The target is a DinB-like domain-containing protein from Deinococcus.

Target sequence: MTGEDLALLLDESARDDEASLGAALHRAEGQVPPRVAWLVTHLSVVKREYWTALHAVLDTPLPAPELNLSALCEWEGRTVRTLSAAQLEQTLSHAGRTLTVAALLRLNARHTVWHAGQIAALSNGPRWA

Starting minibinder sequence: SSDKEEKEFMKAYNLLDKGFKKLTKKQKKLFKAIKKAFERGDSSYLQYFQLLALYEEVKDKLQ

Backbone model:
């Protein structure tokens, strides 16, 4: 799996027309209950924890703290595209497990979709399935 | 754990929202901006820290 493939996976998790963070937040239509505001905050915190872990192994840049979640997702896609195959195969410790960099980035995308589902469920808008 | 962090976030947000009238003009302006971003789902990590800092500043006065 290349940096471009992982960037596409992250971009889709954030902005695909279906089953994405963007799709879920669009259903809320500017009426985000506090529990959804927490999930947006949680996603931002956890994504930054991933990039802190990657920085420790690869010396990759860290995202600016003023980026909102949408801008952070865009930054992630751009940054992953810069990673070499050798960098993607390096390992790190995350939550007591040894993962490759590529595996951590797949987890990032998967975690985004997981909480997008929760956001959609909490938003009382039309259901996509 | 994330359950603890969620409870702390909700506590801070709800205290500031409930106690809004008791905030200074500068604090009201800051919280309005943070609340608007949270309600749209486009808040930044900086705004999250600003929320927590504002909560710590006023929690004893508003409780």
């Amino acid at each position: 799996m290349t940096g471009e493939d992982l960037a596409l996976l992250l971009d889709e998790s954030a902005r695909d027309d279906e089953a994405s963070l963007g799709a879920a937040l669009h259903r809320a239509e500017g009426q985000v209950p506090p529990r959804v505001a927490w999930l947006v905050t949680h996603l931002s915190v956890v994504k930054r924890e991933y990039w802190t872990a990657l920085h420790a192994v690869l010396d990759t840049p860290l995202p600016a703290p003023e980026l909102n979640l949408s801008a952070l997702c865009e930054w992630e896609g751009r940054t992953v595209r810069t990673l070499s195959a050798a960098q993607l195969e390096q390992t790190l410790s995350h939550a007591g497990r040894t993962l490759t960099v590529a595996a951590l980035l797949r987890l990032n995308a998967r975690h985004t979709v997981w909480h997008a589902g929760q956001i959609a469920a909490l938003s009382n808008g039309p259901r996509w399935a | 754990s994330s359950d603890k962090e969620e409870k702390e976030f909700m506590k801070a947000y709800n205290l500031l929202d409930k106690g809004f009238k008791k905030l200074t003009k500068k604090q009201k302006k800051l919280f309005k901006a943070i609340k608007k971003a949270f309600e749209r789902g486009d808040s930044s990590y900086l705004q999250y820290f600003q929320l927590l800092a504002l909560y710590e500043e006023v929690k004893d006065k508003l409780q």

All structures and outcomes described here are computed predictions, plausible but untested by experiment.

Round 1 makes the binder edits Y13F, F38H and R40P, and ranks far worse than the starting design, which is the reference until an edit improves on it. In the reference, binder Y13 rests on target P34, binder F38 on target A37, and binder R40 grazes target V32. The variant has no reliable binding pose. Proline may disturb helix 2, and histidine may be too polar for the alanine contact, but the edits' effects cannot be separated.

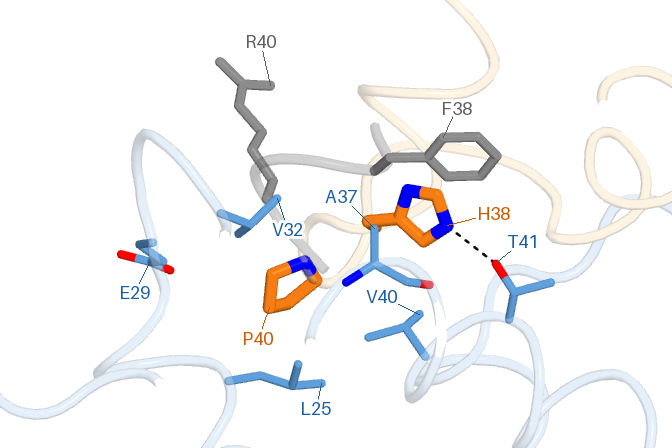
F38H and R40P near target V32, A37 and T41, with old side chains gray, new ones orange and target residues blue. These views use one predicted model apiece and draw its polar contacts as dashes; the text follows the consensus of the predictions, so the two can differ.

Round 2 tries R40H alone, and predicted binding is reduced. The arginine only brushes target V32, yet with histidine the binder cannot be placed with confidence. So faint a contact does little to explain the loss.

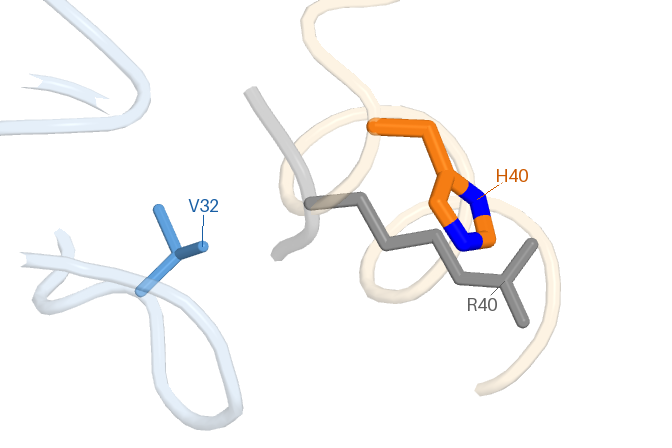
R40H beside target V32.

In round 3, A33S ranks better and becomes the reference. Neither alanine nor serine at this helix 2 position keeps a contact with the target. Elsewhere, binder L46 gains packing against target P65, so the benefit may come indirectly, through how the binder sits.

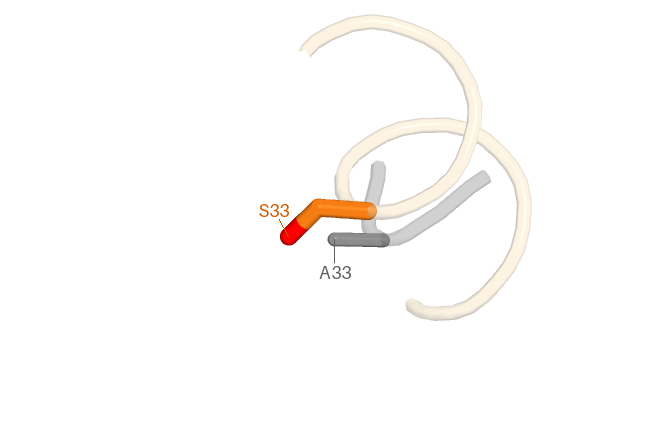
A33S, with no target residue close enough to draw.

Round 4 introduces A53E, which is expected to reduce affinity. This helix 3 position has no steady target contact before or after, but the backbone hydrogen bond between binder Y45 and target P65 disappears. A larger, charged side chain may shift the helix.

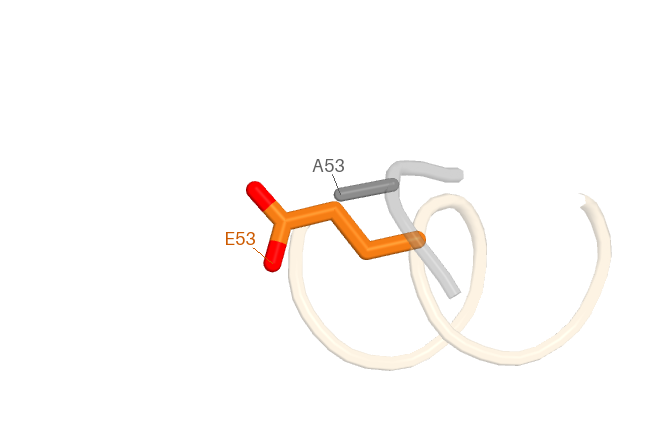
A53E, with no target residue nearby.

Round 5 combines E39N, G41A and S43A, and ranks worse. Binder N39 packs against target V32, which the glutamate only skimmed. Binder A41 settles on target L25, one of the glycine's marginal neighbours, and binder A43 keeps the backbone bond to target L69. The added packing does not explain the decline. One possibility is that the loop needs glycine, which adopts backbone angles that strain other residues.

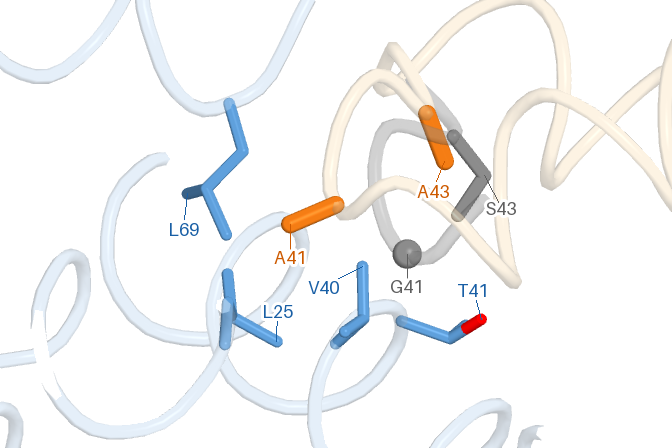
S43A and G41A among target L25, V40, T41 and L69.

With E6D in round 6, predicted binding is greatly reduced. Binder E6, on helix 1, forms a salt bridge with target R35 and lies against target W38, whereas the variant finds no dependable pose. Aspartate keeps the charge but is one methylene shorter, which suggests that reach matters here.

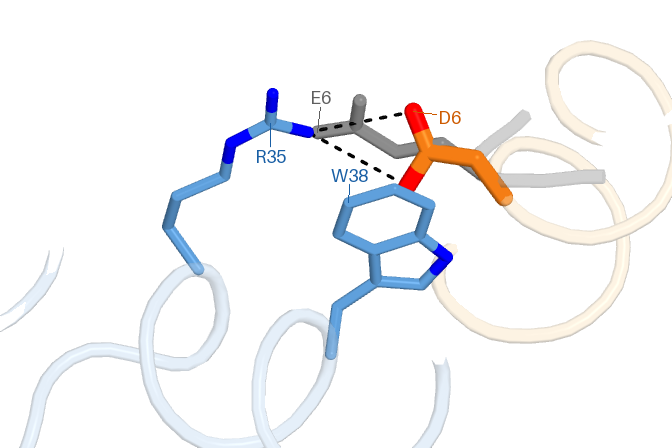
E6D with target R35 and W38.

Round 7 tests F9L, and it ranks far worse. The binder's phenylalanine extends from helix 1 onto A37, W38 and T41 of a target helix, and with leucine the docking becomes uncertain. Leucine is also hydrophobic, but probably cannot cover this patch as a broad, flat ring does.

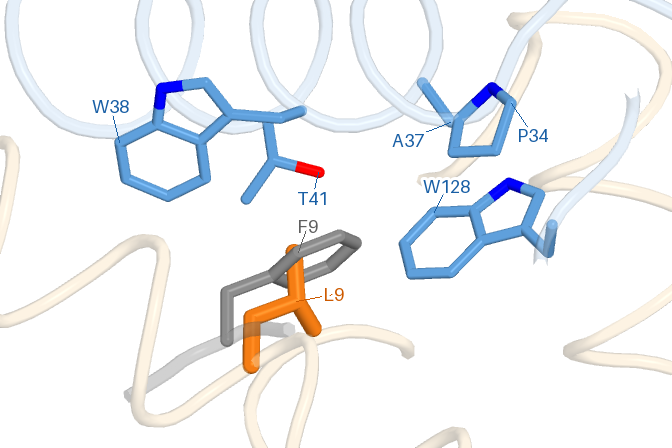
F9L facing target A37, W38 and T41.

S2L, E39R and S44K arrive together in round 8 and are expected to reduce affinity sharply. In the reference, binder S2 is at the fringe of target W38 and H42, binder E39 skims target V32, and binder S44 sits against target E66. No trustworthy pose remains. Lysine near a glutamate might look attractive, but added bulk or the shift toward positive charge could outweigh that, and no single edit can be blamed.

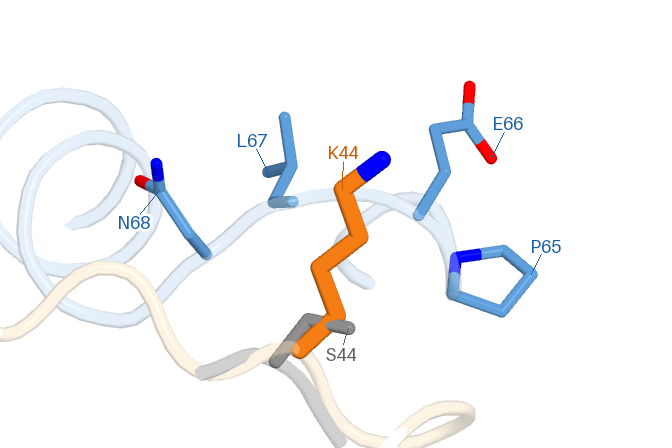
S44K alongside target P65, E66, L67 and N68.

Round 9 makes E39Y, which ranks worse. The tyrosine turns a glancing contact with target V32 into packing on target Q31 and V32. Binder Y13 and D42 also gain contacts, while binder Y45 loses its backbone bond to target P65. As in round 5, more contact at position 39 comes without a better design.

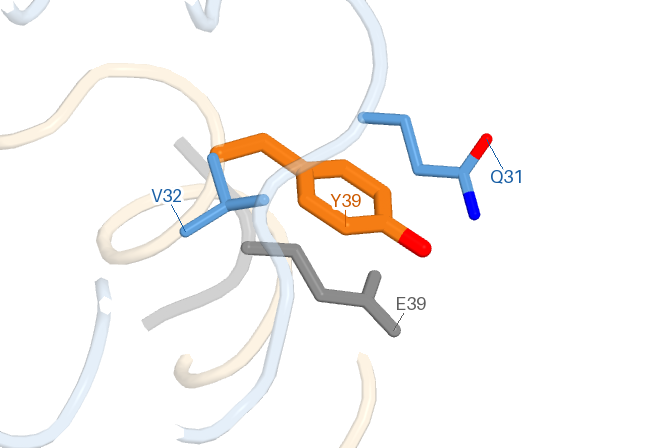
E39Y next to target Q31 and V32.

In round 10, S2A, E6D and F9I leave predicted binding much reduced. All three original residues lie by target W38, the serine only marginally, and the variant cannot be reliably docked. E6D was very costly alone, so this result says little about the other two edits.

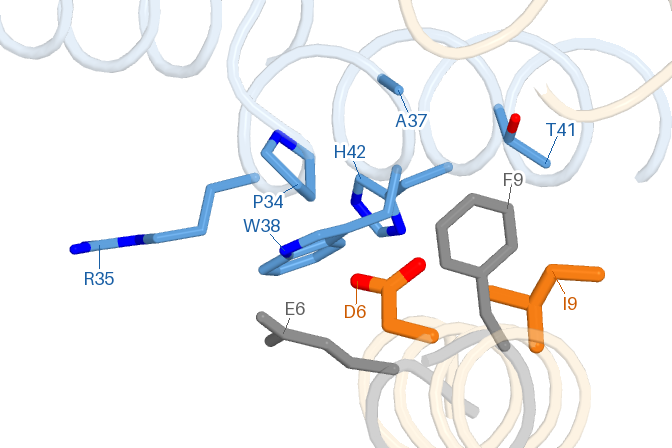
F9I and E6D near target R35, A37, W38 and T41.

Round 11 brings E6L, F38R and Y48K, and ranks far worse. Leucine cannot form the salt bridge to target R35, and positive charges replace the rings that lay on target A37 (binder F38) and target T41 and V45 (binder Y48). Any of these could explain why no convincing pose emerges.

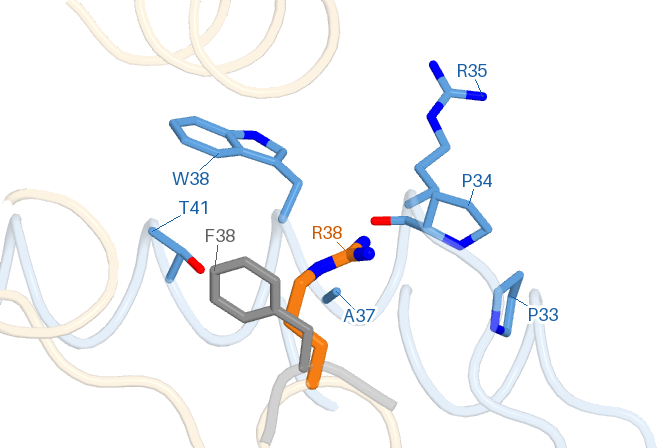
F38R, laid onto the earlier design's pose, near target P34, A37 and W38.

For E6Q, M10K and F38V in round 12, predicted binding is greatly reduced. Glutamine removes the charge that paired with target R35, lysine replaces a methionine resting on target P34, and valine has less reach toward target A37. The pose is uncertain, as is each edit's share of the loss.

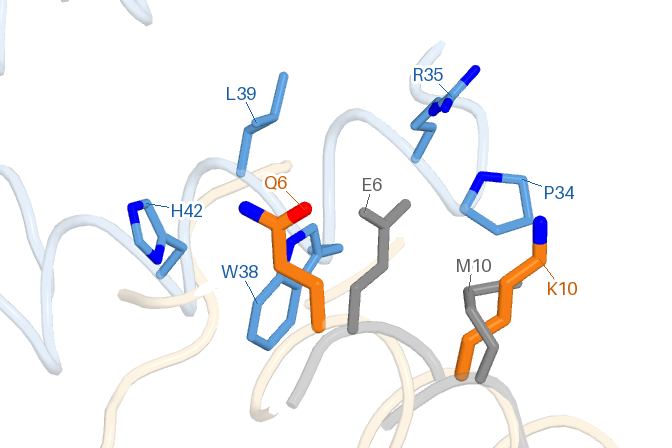
E6Q and M10K, laid onto the earlier design's pose, by target P34, R35 and W38.

Round 13 tries L46F, which ranks far worse. Binder L46, near the start of helix 3, hydrogen-bonds through its backbone to target P65 and packs against target P65 and E66. With phenylalanine there is no clear placement, perhaps because the larger, rigid ring crowds a spot where the two backbones must approach closely.

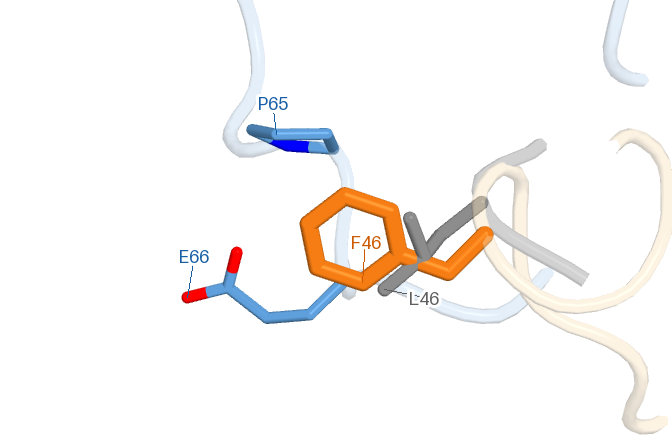
L46F beside target P65 and E66.

Round 14 makes R40S, and predicted binding is improved, so the edit joins A33S in the reference. Serine, like arginine, hardly reaches target V32. Binder Y13 gains packing on target P34 and binder D42 on target S70, while binder Y45 loses both its backbone bond and its packing with target P65. Since histidine ranked worse, simply removing arginine seems insufficient. A small side chain may let the adjoining loop settle differently.

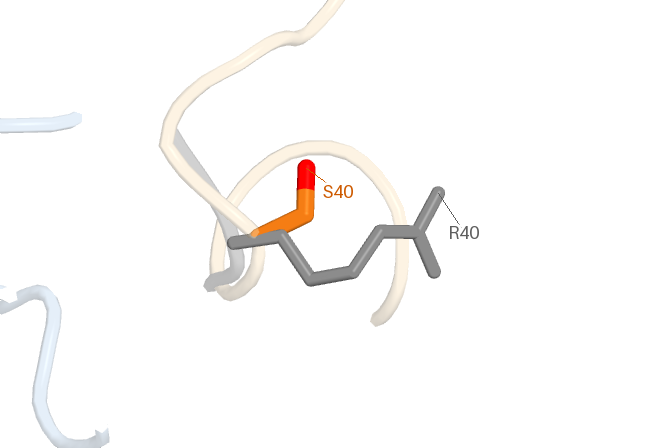
R40S, with no target residue close enough to draw.

In round 15, F49I ranks far better and is carried forward. Neither side chain at this helix 3 position holds a steady contact with the target, so the contacts do not explain the large gain. Better packing within the binder is one guess.

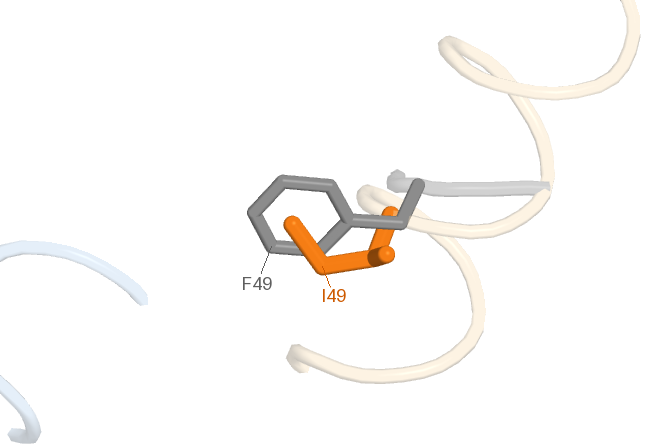
F49I, with no target residue in close range.

F9I, alone in round 16, is expected to reduce affinity greatly. Without the ring that covered target A37, W38 and T41, the binder has no assured pose. Leucine and isoleucine now give the same result, strengthening the inference that this site needs phenylalanine's size and shape.

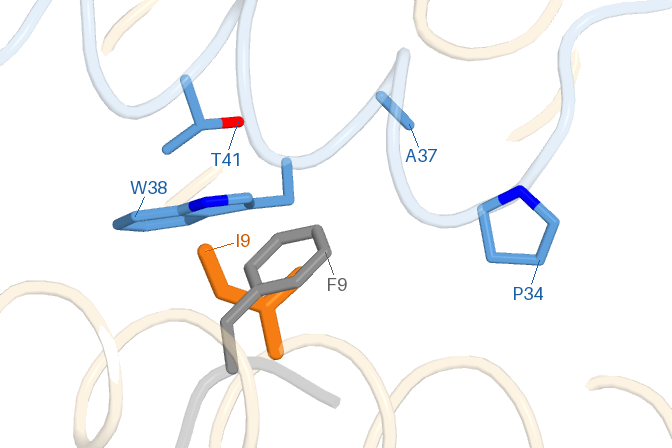
F9I facing target P34, A37, W38 and T41.

Round 17 combines V58T, D60E and Q63N, and ranks better, so all three enter the reference. They lie toward the end of helix 3 and in the tail, with no lasting target contact before or after. Any benefit is presumably indirect and cannot be assigned to one edit.

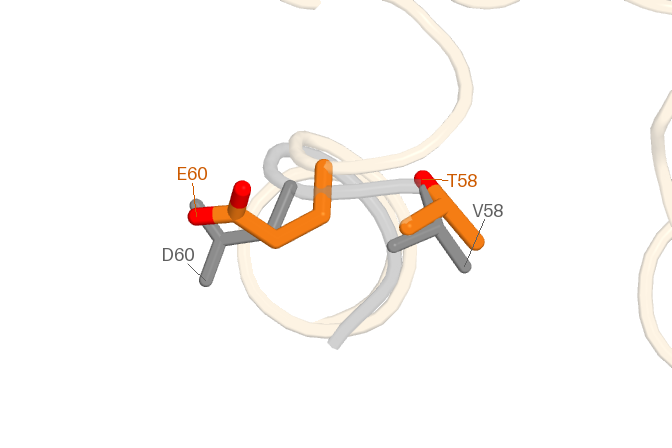
V58T and D60E, with no target residue nearby.

With S43N in round 18, predicted binding is reduced. The asparagine keeps the loop's backbone bond to target L69 and adds a hydrogen bond to target T41, while binder Y48 gains packing on target W38. However, binder F9 loses its contact with target T41, so the new bond may come at the expense of more valuable packing.

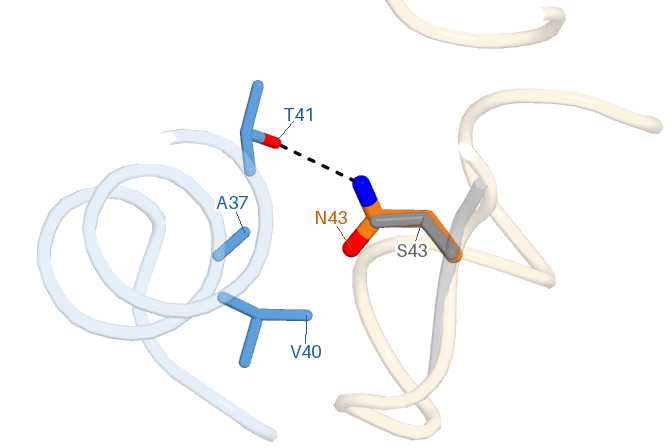
S43N near target A37, V40 and T41.

The best design is the reference from round 17, which carries A33S, R40S, F49I, V58T, D60E and Q63N. It ranks far better than the start, and its interface is predicted with confidence.

Final sequence: SSDKEEKEFMKAYNLLDKGFKKLTKKQKKLFKSIKKAFESGDSSYLQYIQLLALYEETKEKLN

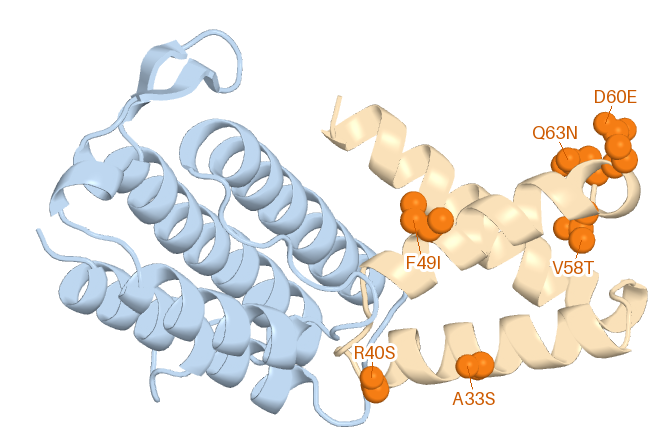
The whole final complex, with the target pale blue, the binder pale orange and side chains that differ from the start as orange spheres.

The predictions favor a binder that covers the target helix running from P34 to R48. On the binder's helix 1, the clearest preferences are a full-length glutamate at position 6, reaching target R35 and W38, and phenylalanine at 9, spanning target A37, W38 and T41. Binder E5 adds packing on target W38, and binder M10 and Y13 on target P34. The rings of binder F38, Y45 and Y48 extend this cover, though none is edited in isolation.

Along target P65 to S70, the favored design relies on a close fit and hydrogen bonds. Binder D42 bonds to target N68, L69 and S70, while binder S43 and L46 pair backbone to backbone with target L69 and P65, respectively. Serine at 43 and leucine at 46 are each preferred to the larger residue tried.

On this evidence, the edits to avoid are shortening binder E6, making position 9 aliphatic, and adding bulk at 39, 43 or 46. The predicted gains come from leaving the main contact residues in place and adjusting their surroundings, with a small serine at 40, serine at 33 and, most strikingly, isoleucine at 49.